Substitutions at the interface between a nanobody and acyl carrier protein AcpP

The surface of acyl carrier protein AcpP covered by the binder was largely helical, with a hydrophobic strip of leucine, valine and methionine bordered by acidic side chains. The binder was a 124-residue nanobody that met this surface mainly through its second and third complementarity-determining loops, CDR2 and CDR3. All structures and outcomes were computed, and none was confirmed by experiment.

Target sequence: MSDIAERVKKIVIDHLGVDAEKVSEGASFIDDLGADSLDTVELVMAFEEEFGVEIPDDAADSILTVGDAVKFIEKAQA

Starting nanobody sequence: QVKLEESGGGLVQAGGSLRLSCAASERTAIDKVMAWFRQAPGAEREFVAVISWTGGTKYYADSVKGRFTISRDNAKVTVYLQMNNLKREDTAVYFCAVAATVRHLNLPENYEYWGQGTQVTVSS

The two are predicted to dock like this:
Amino acid sequence: MSDIAERVKKIVIDHLGVDAEKVSEGASFIDDLGADSLDTVELVMAFEEEFGVEIPDDAADSILTVGDAVKFIEKAQA
Amino acid sequence: QVKLEESGGGLVQAGGSLRLSCAASERTAIDKVMAWFRQAPGAEREFVAVISWTGGTKYYADSVKGRFTISRDNAKVTVYLQMNNLKREDTAVYFCAVAATVRHLNLPENYEYWGQGTQVTVSS
């Protein structure tokens, strides 16, 4: 649902301190939003906490964009 | 209030290994992000490693990556640091800590509970 996308976007905006208009589904955390490797780990932890899901290291390696996070969470909560 | 107690430190030769343990007094710690920091004399506390509450996500300082492994056993309410291929530069007091937030986990000010520390000394 779009609710997951909105909550992911909010977490990303709050965590990275970026403008909301930059946080599109295709936006790369590192390349587009200025995250470093620690930021990406922290984002994964924030997503796990918000949505009550577990994101294992191998799945976390595949979460490179905002859209990747949304898709993973949608699948994990389905 | 969470009390943290580190153990497993000691004197070890370079190239050797040690396993540190951090036992928490309260089971509420199993729902917390936990980390190891270290502090050499005259230096500030340096981030070493952090682990999510499930143990599914971990992050390491570059200086220890590939040599140290953080893990947790929530049944025992304990976090571990396996330290392999130890170097003289690893000599420090090692502290475990419970995060207050998942933001800027490399900064000590974002941690709300700290252990008293355990000394690790690496000799040549």

Residues were numbered sequentially along each chain, not by an antibody scheme. Each mutant was made from the running best, initially the starting nanobody.

The first mutant combined T54H and L105K. Thr54 in CDR2 had rested against target Glu54, while Leu105 in CDR3 had contacted target Glu42 and Met45, its backbone hydrogen-bonded to Glu42. Against the running best, predicted binding was far worse. No reliable bound structure emerged, but lysine may have been a poor replacement for leucine beside a nonpolar methionine.

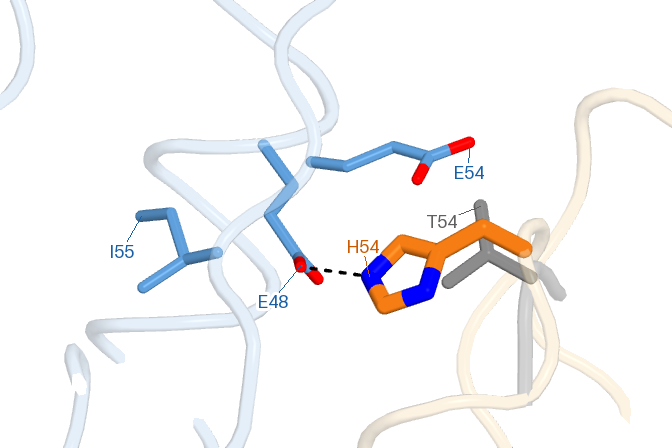
T54H near target Glu48, Glu54 and Ile55, with the old side chain in gray, the new one in orange and target residues in blue. Throughout, dashed lines are the polar contacts of just the one model drawn; the text goes by what most predictions agree on, which may be fewer bonds.

K58R and H104K changed a CDR2 lysine that had grazed target Val41 and Asp57 and a CDR3 histidine whose backbone had bonded to target Glu42. If tested, this mutant was expected to come out about level with the running best. Arg58 formed a salt bridge with Asp57, without evident net benefit. Lys104 kept the backbone bond, which requires no particular side chain.

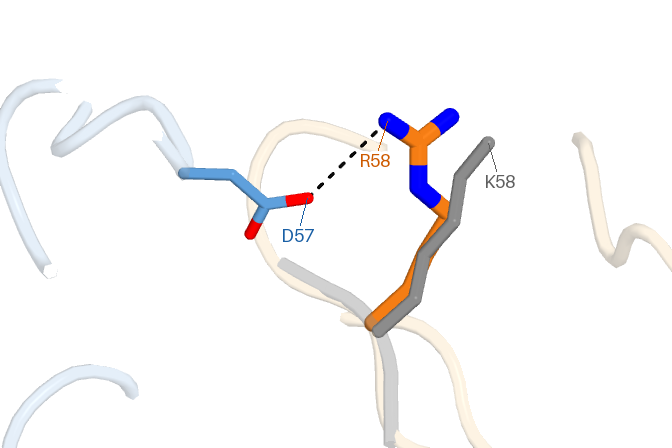
K58R beside target Asp57.

S52E and T54A altered CDR2 residues that had touched target Met45 and Glu54, respectively. With both made, the nanobody was predicted to bind about equally well. Glu52 kept the Met45 contact but brought negative charge close to target Glu48, and Ala54 scarcely reached Glu54. Binder Trp53 lost its contact with Glu48, and binder Gly56 its backbone bond to target Asp57. In possible compensation, binder Lys32 formed a salt bridge with target Glu49, and binder Thr57 a hydrogen bond with Glu48.

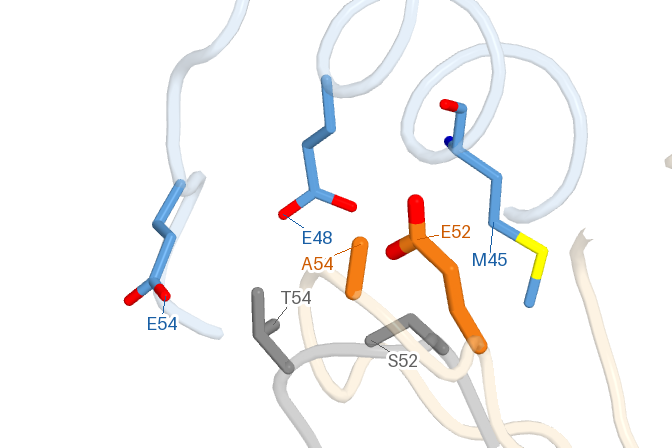
S52E and T54A with target Met45, Glu48 and Glu54.

Y59D was paired with V102E. Tyr59 in CDR2 had lain across target Ser37, Leu38 and Val41, hydrogen-bonding to the serine, and Val102 in CDR3 had covered target Met45 and Ala46. Once these substitutions were introduced, the modelled interaction weakened greatly. The binder could not be placed with confidence, plausibly because two carboxylates had replaced nonpolar packing on an already acidic target.

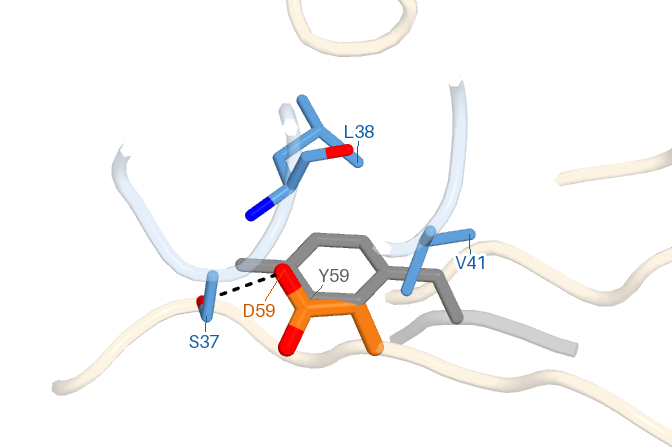
Y59D with target Ser37, Leu38 and Val41.

L105A and N106V changed neighbouring CDR3 residues, the leucine lying against target Glu42 and Met45 and the asparagine against target Leu38. The result for predicted binding was a large loss relative to the running best. No dependable complex was obtained. Both mutants lacking Leu105 had now fared badly, suggesting that its nonpolar bulk mattered, although neither isolated it.

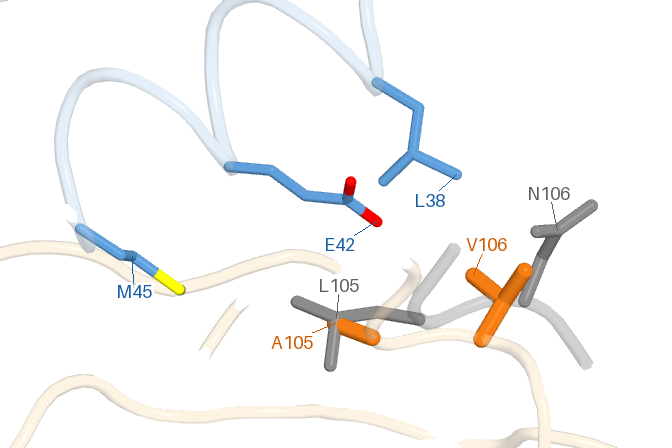
L105A and N106V with target Leu38, Glu42 and Met45.

S52M and Y59W enlarged the serine on target Met45 and the tyrosine on target Ser37, Leu38 and Val41. Computed binding was worse than for the running best. Met52 touched target Met45 and Glu49, while Trp59 kept Leu38 and Val41 but lost Ser37. Surrounding contacts shifted just as they had with S52E and T54A, so the cost may have lain instead in the new side chains' fit or the missing tyrosine hydroxyl.

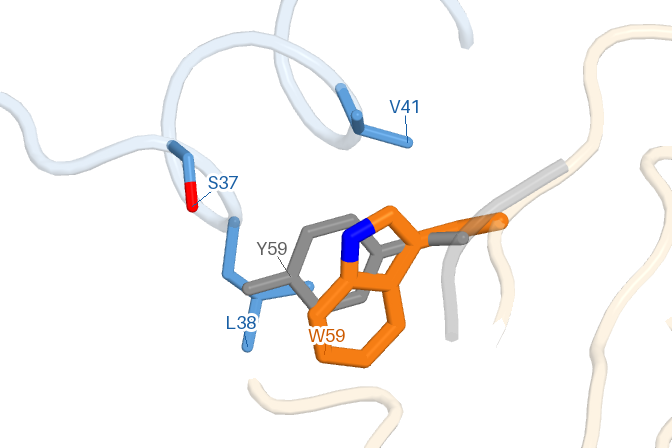
Y59W with target Ser37, Leu38 and Val41.

T54S and Y59V shortened the threonine against target Glu54 and the tyrosine spanning target Ser37, Leu38 and Val41. In a test, the mutant would be expected to fall far behind the running best. Its binding geometry was uncertain. Since a small residue had already been tolerated at position 54, removal of the aromatic ring was the likelier cause.

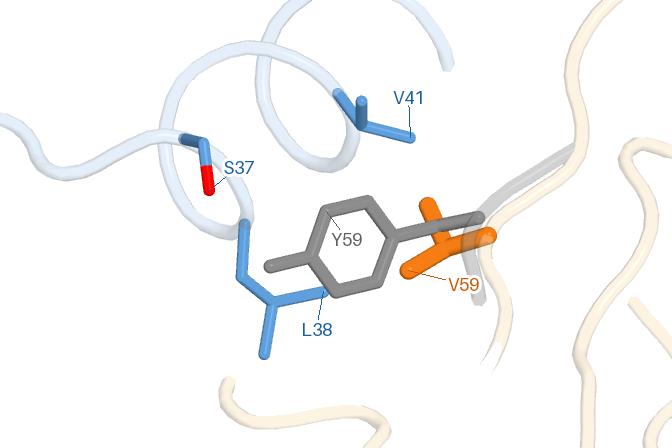
Y59V with target Ser37, Leu38 and Val41.

S52I and N106F put hydrophobic groups in place of polar residues touching target Met45 and Leu38, respectively. This nanobody was predicted to bind less well. Both contacts persisted, and Ile52 and binder Thr57 gained interactions with target Glu48. However, binder Val33 and Trp53 lost their packing and Gly56 its backbone bond, suggesting that the added bulk displaced the loops.

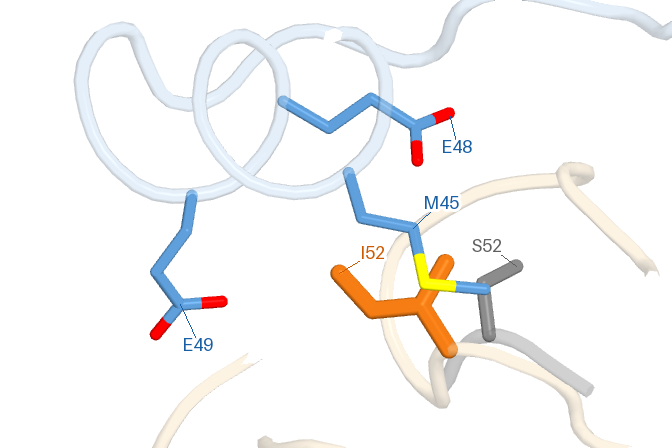
S52I with target Met45, Glu48 and Glu49.

T54A was next combined with R103N. Thr54 had touched target Glu54, and Arg103 in CDR3 had leaned on target Asp14 and His15, bonding to the Asp14 backbone. With these substitutions in place, the modelled interaction persisted at about the same strength. Ala54 still met Glu54 and Asn103 retained only His15, so the bond to Asp14 appeared dispensable.

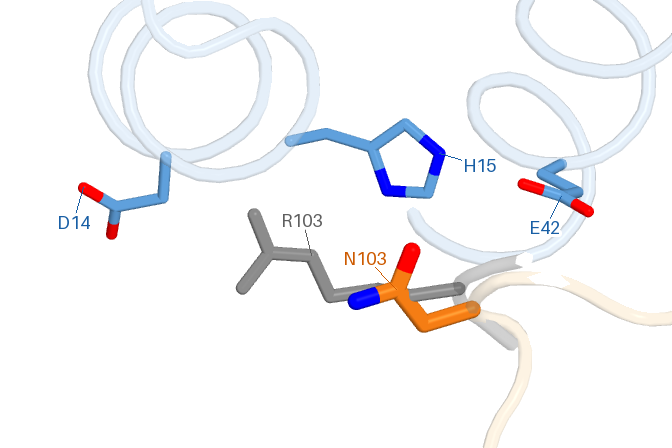
R103N with target Asp14, His15 and Glu42.

K58W and L105R replaced the lysine that had brushed target Val41 and Asp57 and the leucine on target Glu42 and Met45. Predicted binding showed a large loss against the running best. No trustworthy arrangement was found. Although arginine could in principle pair with Glu42, the result again suggested that charge could not stand in for leucine's packing.

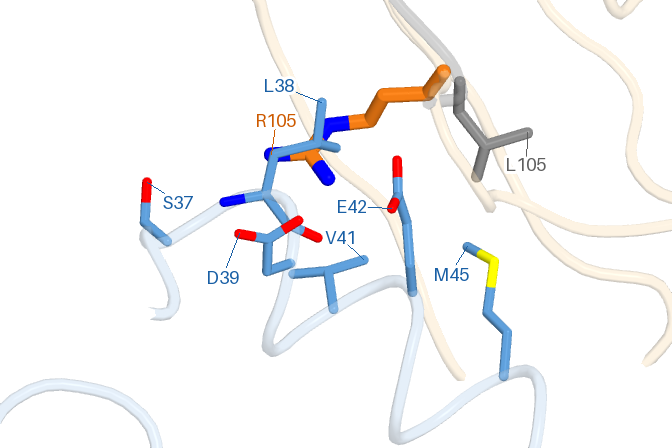
L105R laid onto the earlier design's pose, near target Leu38, Val41, Glu42 and Met45.

S52F and T57G changed two CDR2 residues in contact with target Met45, of which Thr57 had also hydrogen-bonded to the backbone of target Ile55. Compared with the running best, still the starting nanobody, computed binding was worse. The contacts could not be resolved, leaving crowding by phenylalanine and lost packing at glycine as possible explanations.

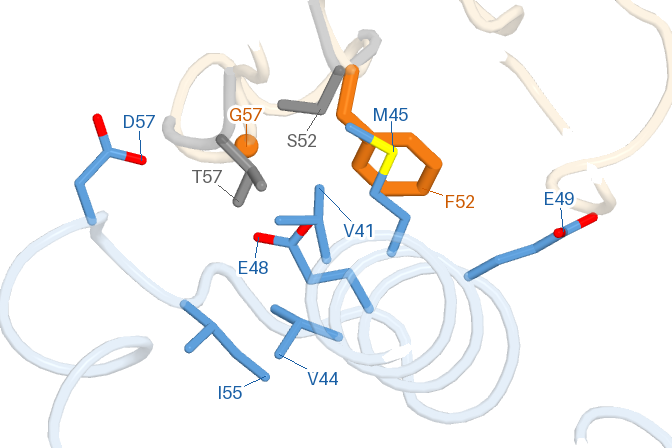
T57G and S52F near target Val41, Met45, Glu48 and Ile55.

V33P and T57V changed a CDR1 valine on target Met45 and the threonine that had engaged both Met45 and the target Ile55 backbone. If tested, this mutant was expected to come out ahead, and it became the running best. Pro33 kept the Met45 contact, while Val57 gave up the hydrogen bond and packed against target Val41 and Met45. Binder Lys32 gained a salt bridge to target Glu49, the binder Lys58 backbone bonded to target Asp57, and binder Thr54 replaced Trp53 against target Glu48. Valine, shaped like threonine but nonpolar, may have suited the hydrophobic strip, and proline may have stiffened CDR1, but their contributions were not separated.

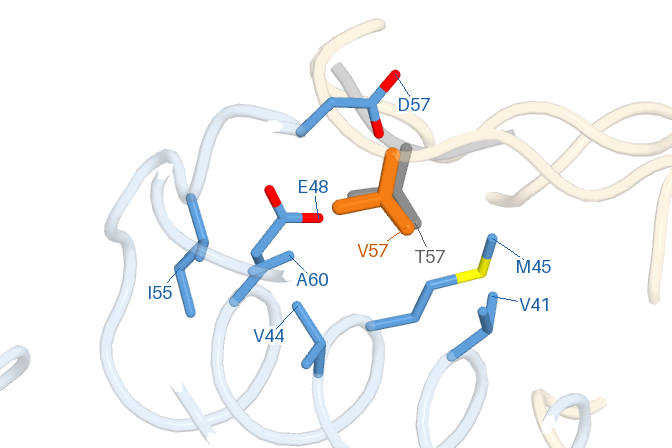
T57V near target Val41, Val44, Met45 and Ile55.

R103K and N106R altered the arginine that had engaged target His15 and the Asp14 backbone, and the asparagine on target Leu38. The resulting binder was predicted to hold the target less well. Both new residues kept their predecessors' contacts, which therefore did not explain the decline.

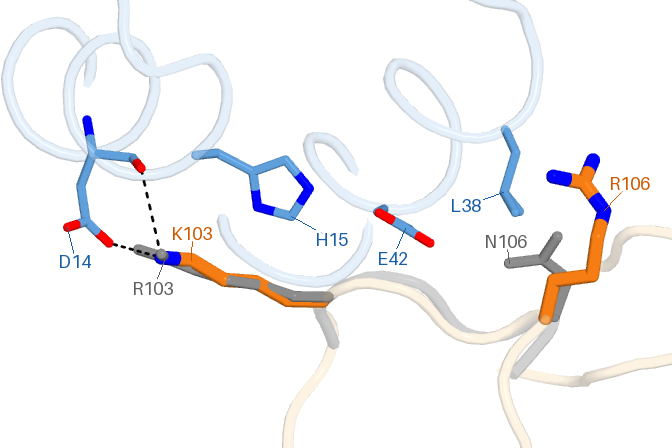
R103K and N106R with target Asp14, His15, Leu38 and Glu42.

D31R was combined with T54S. Asp31 in CDR1 had made no consistent contact, whereas Thr54 had touched target Glu48 and Glu54 and hydrogen-bonded to the former. Once both were introduced, the modelled interaction strengthened, and they were carried forward. Arg31 only skimmed target Gly52, while Ser54 kept the Glu48 bond and the Glu54 contact. Binder Trp53 also reached Glu54, although binder Lys58 and Tyr59 lost their hydrogen bonds. Exchanging a negative charge for a positive one near an acidic target may have helped even without a salt bridge.

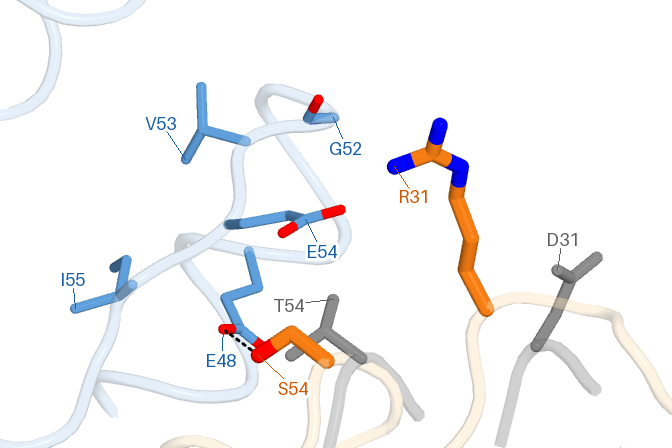
T54S and D31R near target Glu48, Gly52 and Glu54.

V57L and N106Y enlarged the valine on target Val41 and Met45 and the asparagine on target Leu38. The computed result was a large loss of binding relative to the running best. Leu57 kept Met45 but moved from Val41 to target Val44 and Ala60, Tyr106 stayed on Leu38, and binder Val50 lost its contact with Met45. Leucine may have been too long for this position, although a cost from tyrosine could not be excluded.

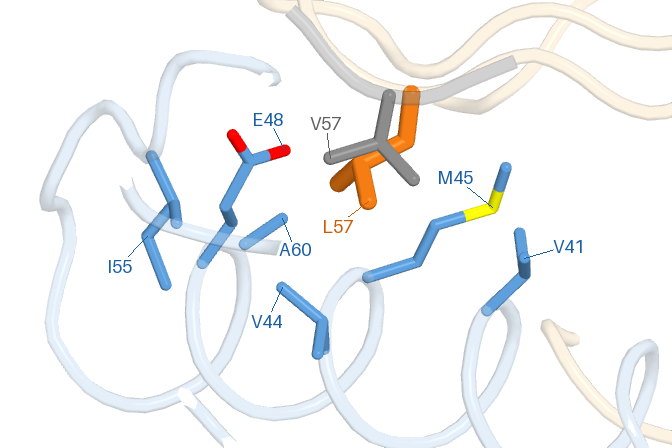
V57L near target Val41, Val44, Met45 and Ala60.

P33W and K58M replaced the proline against target Met45 and a lysine in marginal contact with target Val41. Predicted binding was far worse than for the running best. No convincing bound structure was produced, perhaps because tryptophan could not fit among the binder residues gathered around Met45.

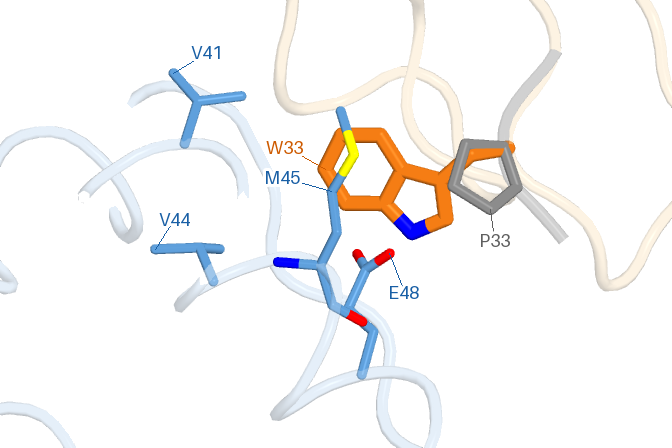
P33W laid onto the earlier design's pose, with target Val41, Val44, Met45 and Glu48.

W53R and R103K changed the CDR2 tryptophan on target Glu54 and the arginine that had contacted target Asp14 and His15. This mutant was expected to come out ahead in a test, and it became the running best. Arg53 lay against target Glu48, while Lys103 kept His15 but lost Asp14 and the bond to its backbone. Earlier mutants at position 103 had brought no gain, so positive charge near Glu48 was the more plausible contributor, although no salt bridge was seen there.

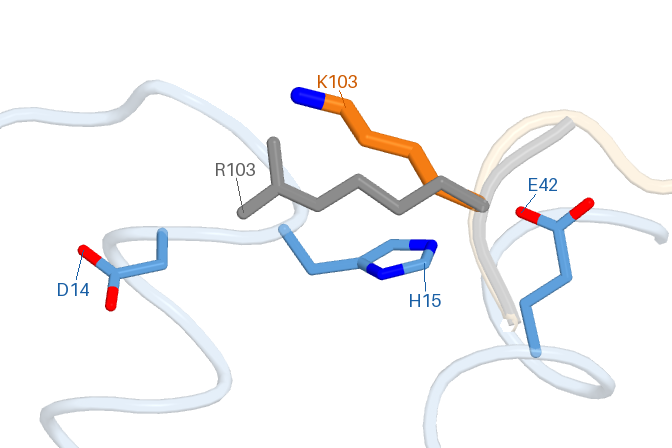
R103K with target Asp14, His15 and Glu42.

S52T and V57Y enlarged the serine on target Met45 and the valine on target Val41. With both made, the nanobody was predicted to bind far less well. Its position on the target was uncertain, but the outcome was consistent with limited room at position 57.

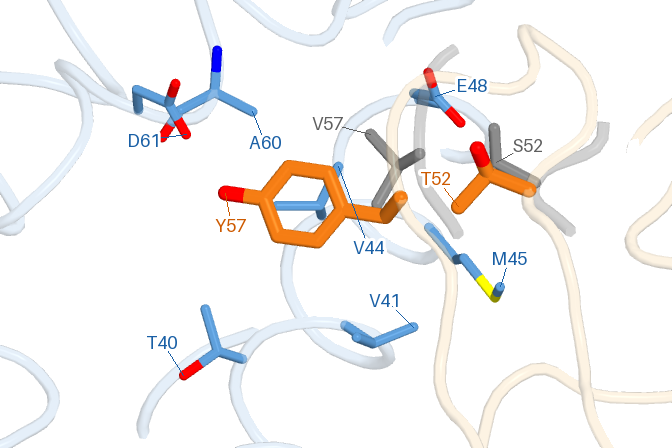
V57Y and S52T near target Val41, Val44, Met45 and Ala60.

The best design overall carried D31R, V33P, W53R, T54S, T57V and R103K. Its interface was modelled with confidence, and its predicted binding was far better than that of the starting nanobody.

Final nanobody sequence: QVKLEESGGGLVQAGGSLRLSCAASERTAIRKPMAWFRQAPGAEREFVAVISRSGGVKYYADSVKGRFTISRDNAKVTVYLQMNNLKREDTAVYFCAVAATVKHLNLPENYEYWGQGTQVTVSS

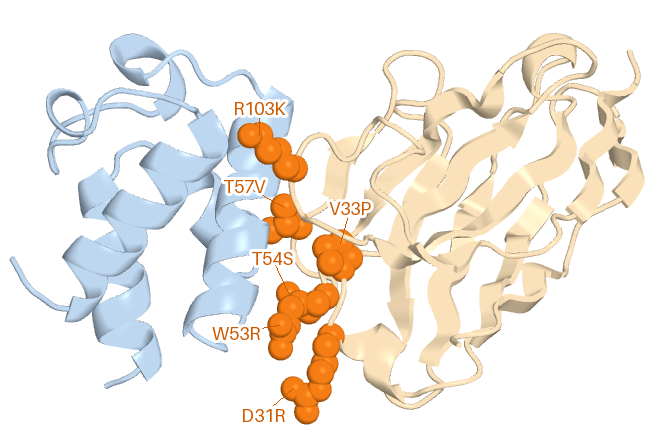
The whole final complex, with the target in pale blue, the binder in pale orange and side chains that differ from the start as orange spheres.

The predictions favored a closely fitted, mostly nonpolar cover for the target's hydrophobic strip. Binder Pro33, Val50, Ser52, Val102 and Leu105 surrounded target Met45, while binder Val57, Tyr59 and Asn106 covered target Leu38 and Val41 between them. Backbone hydrogen bonds tied binder Gly56 to target Asp57, and binder His104 and Leu105 to target Glu42. At the acidic rim, the favored design had basic residues at positions 31, 32 and 53 and a small hydroxyl-bearing residue at 54, whereas positions 103 and 104 tolerated other polar side chains.

Because substitutions came in pairs, preferences at single positions remained inferences. On that basis, the predictions favored compact nonpolar residues at binder positions 33 and 57, tyrosine at 59, valine at 102, leucine at 105 and asparagine at 106. They argued against charge at 59, 102 or 105, against shrinking Tyr59 or Leu105, and against larger hydrophobic side chains at 33, 52, 57 or 106.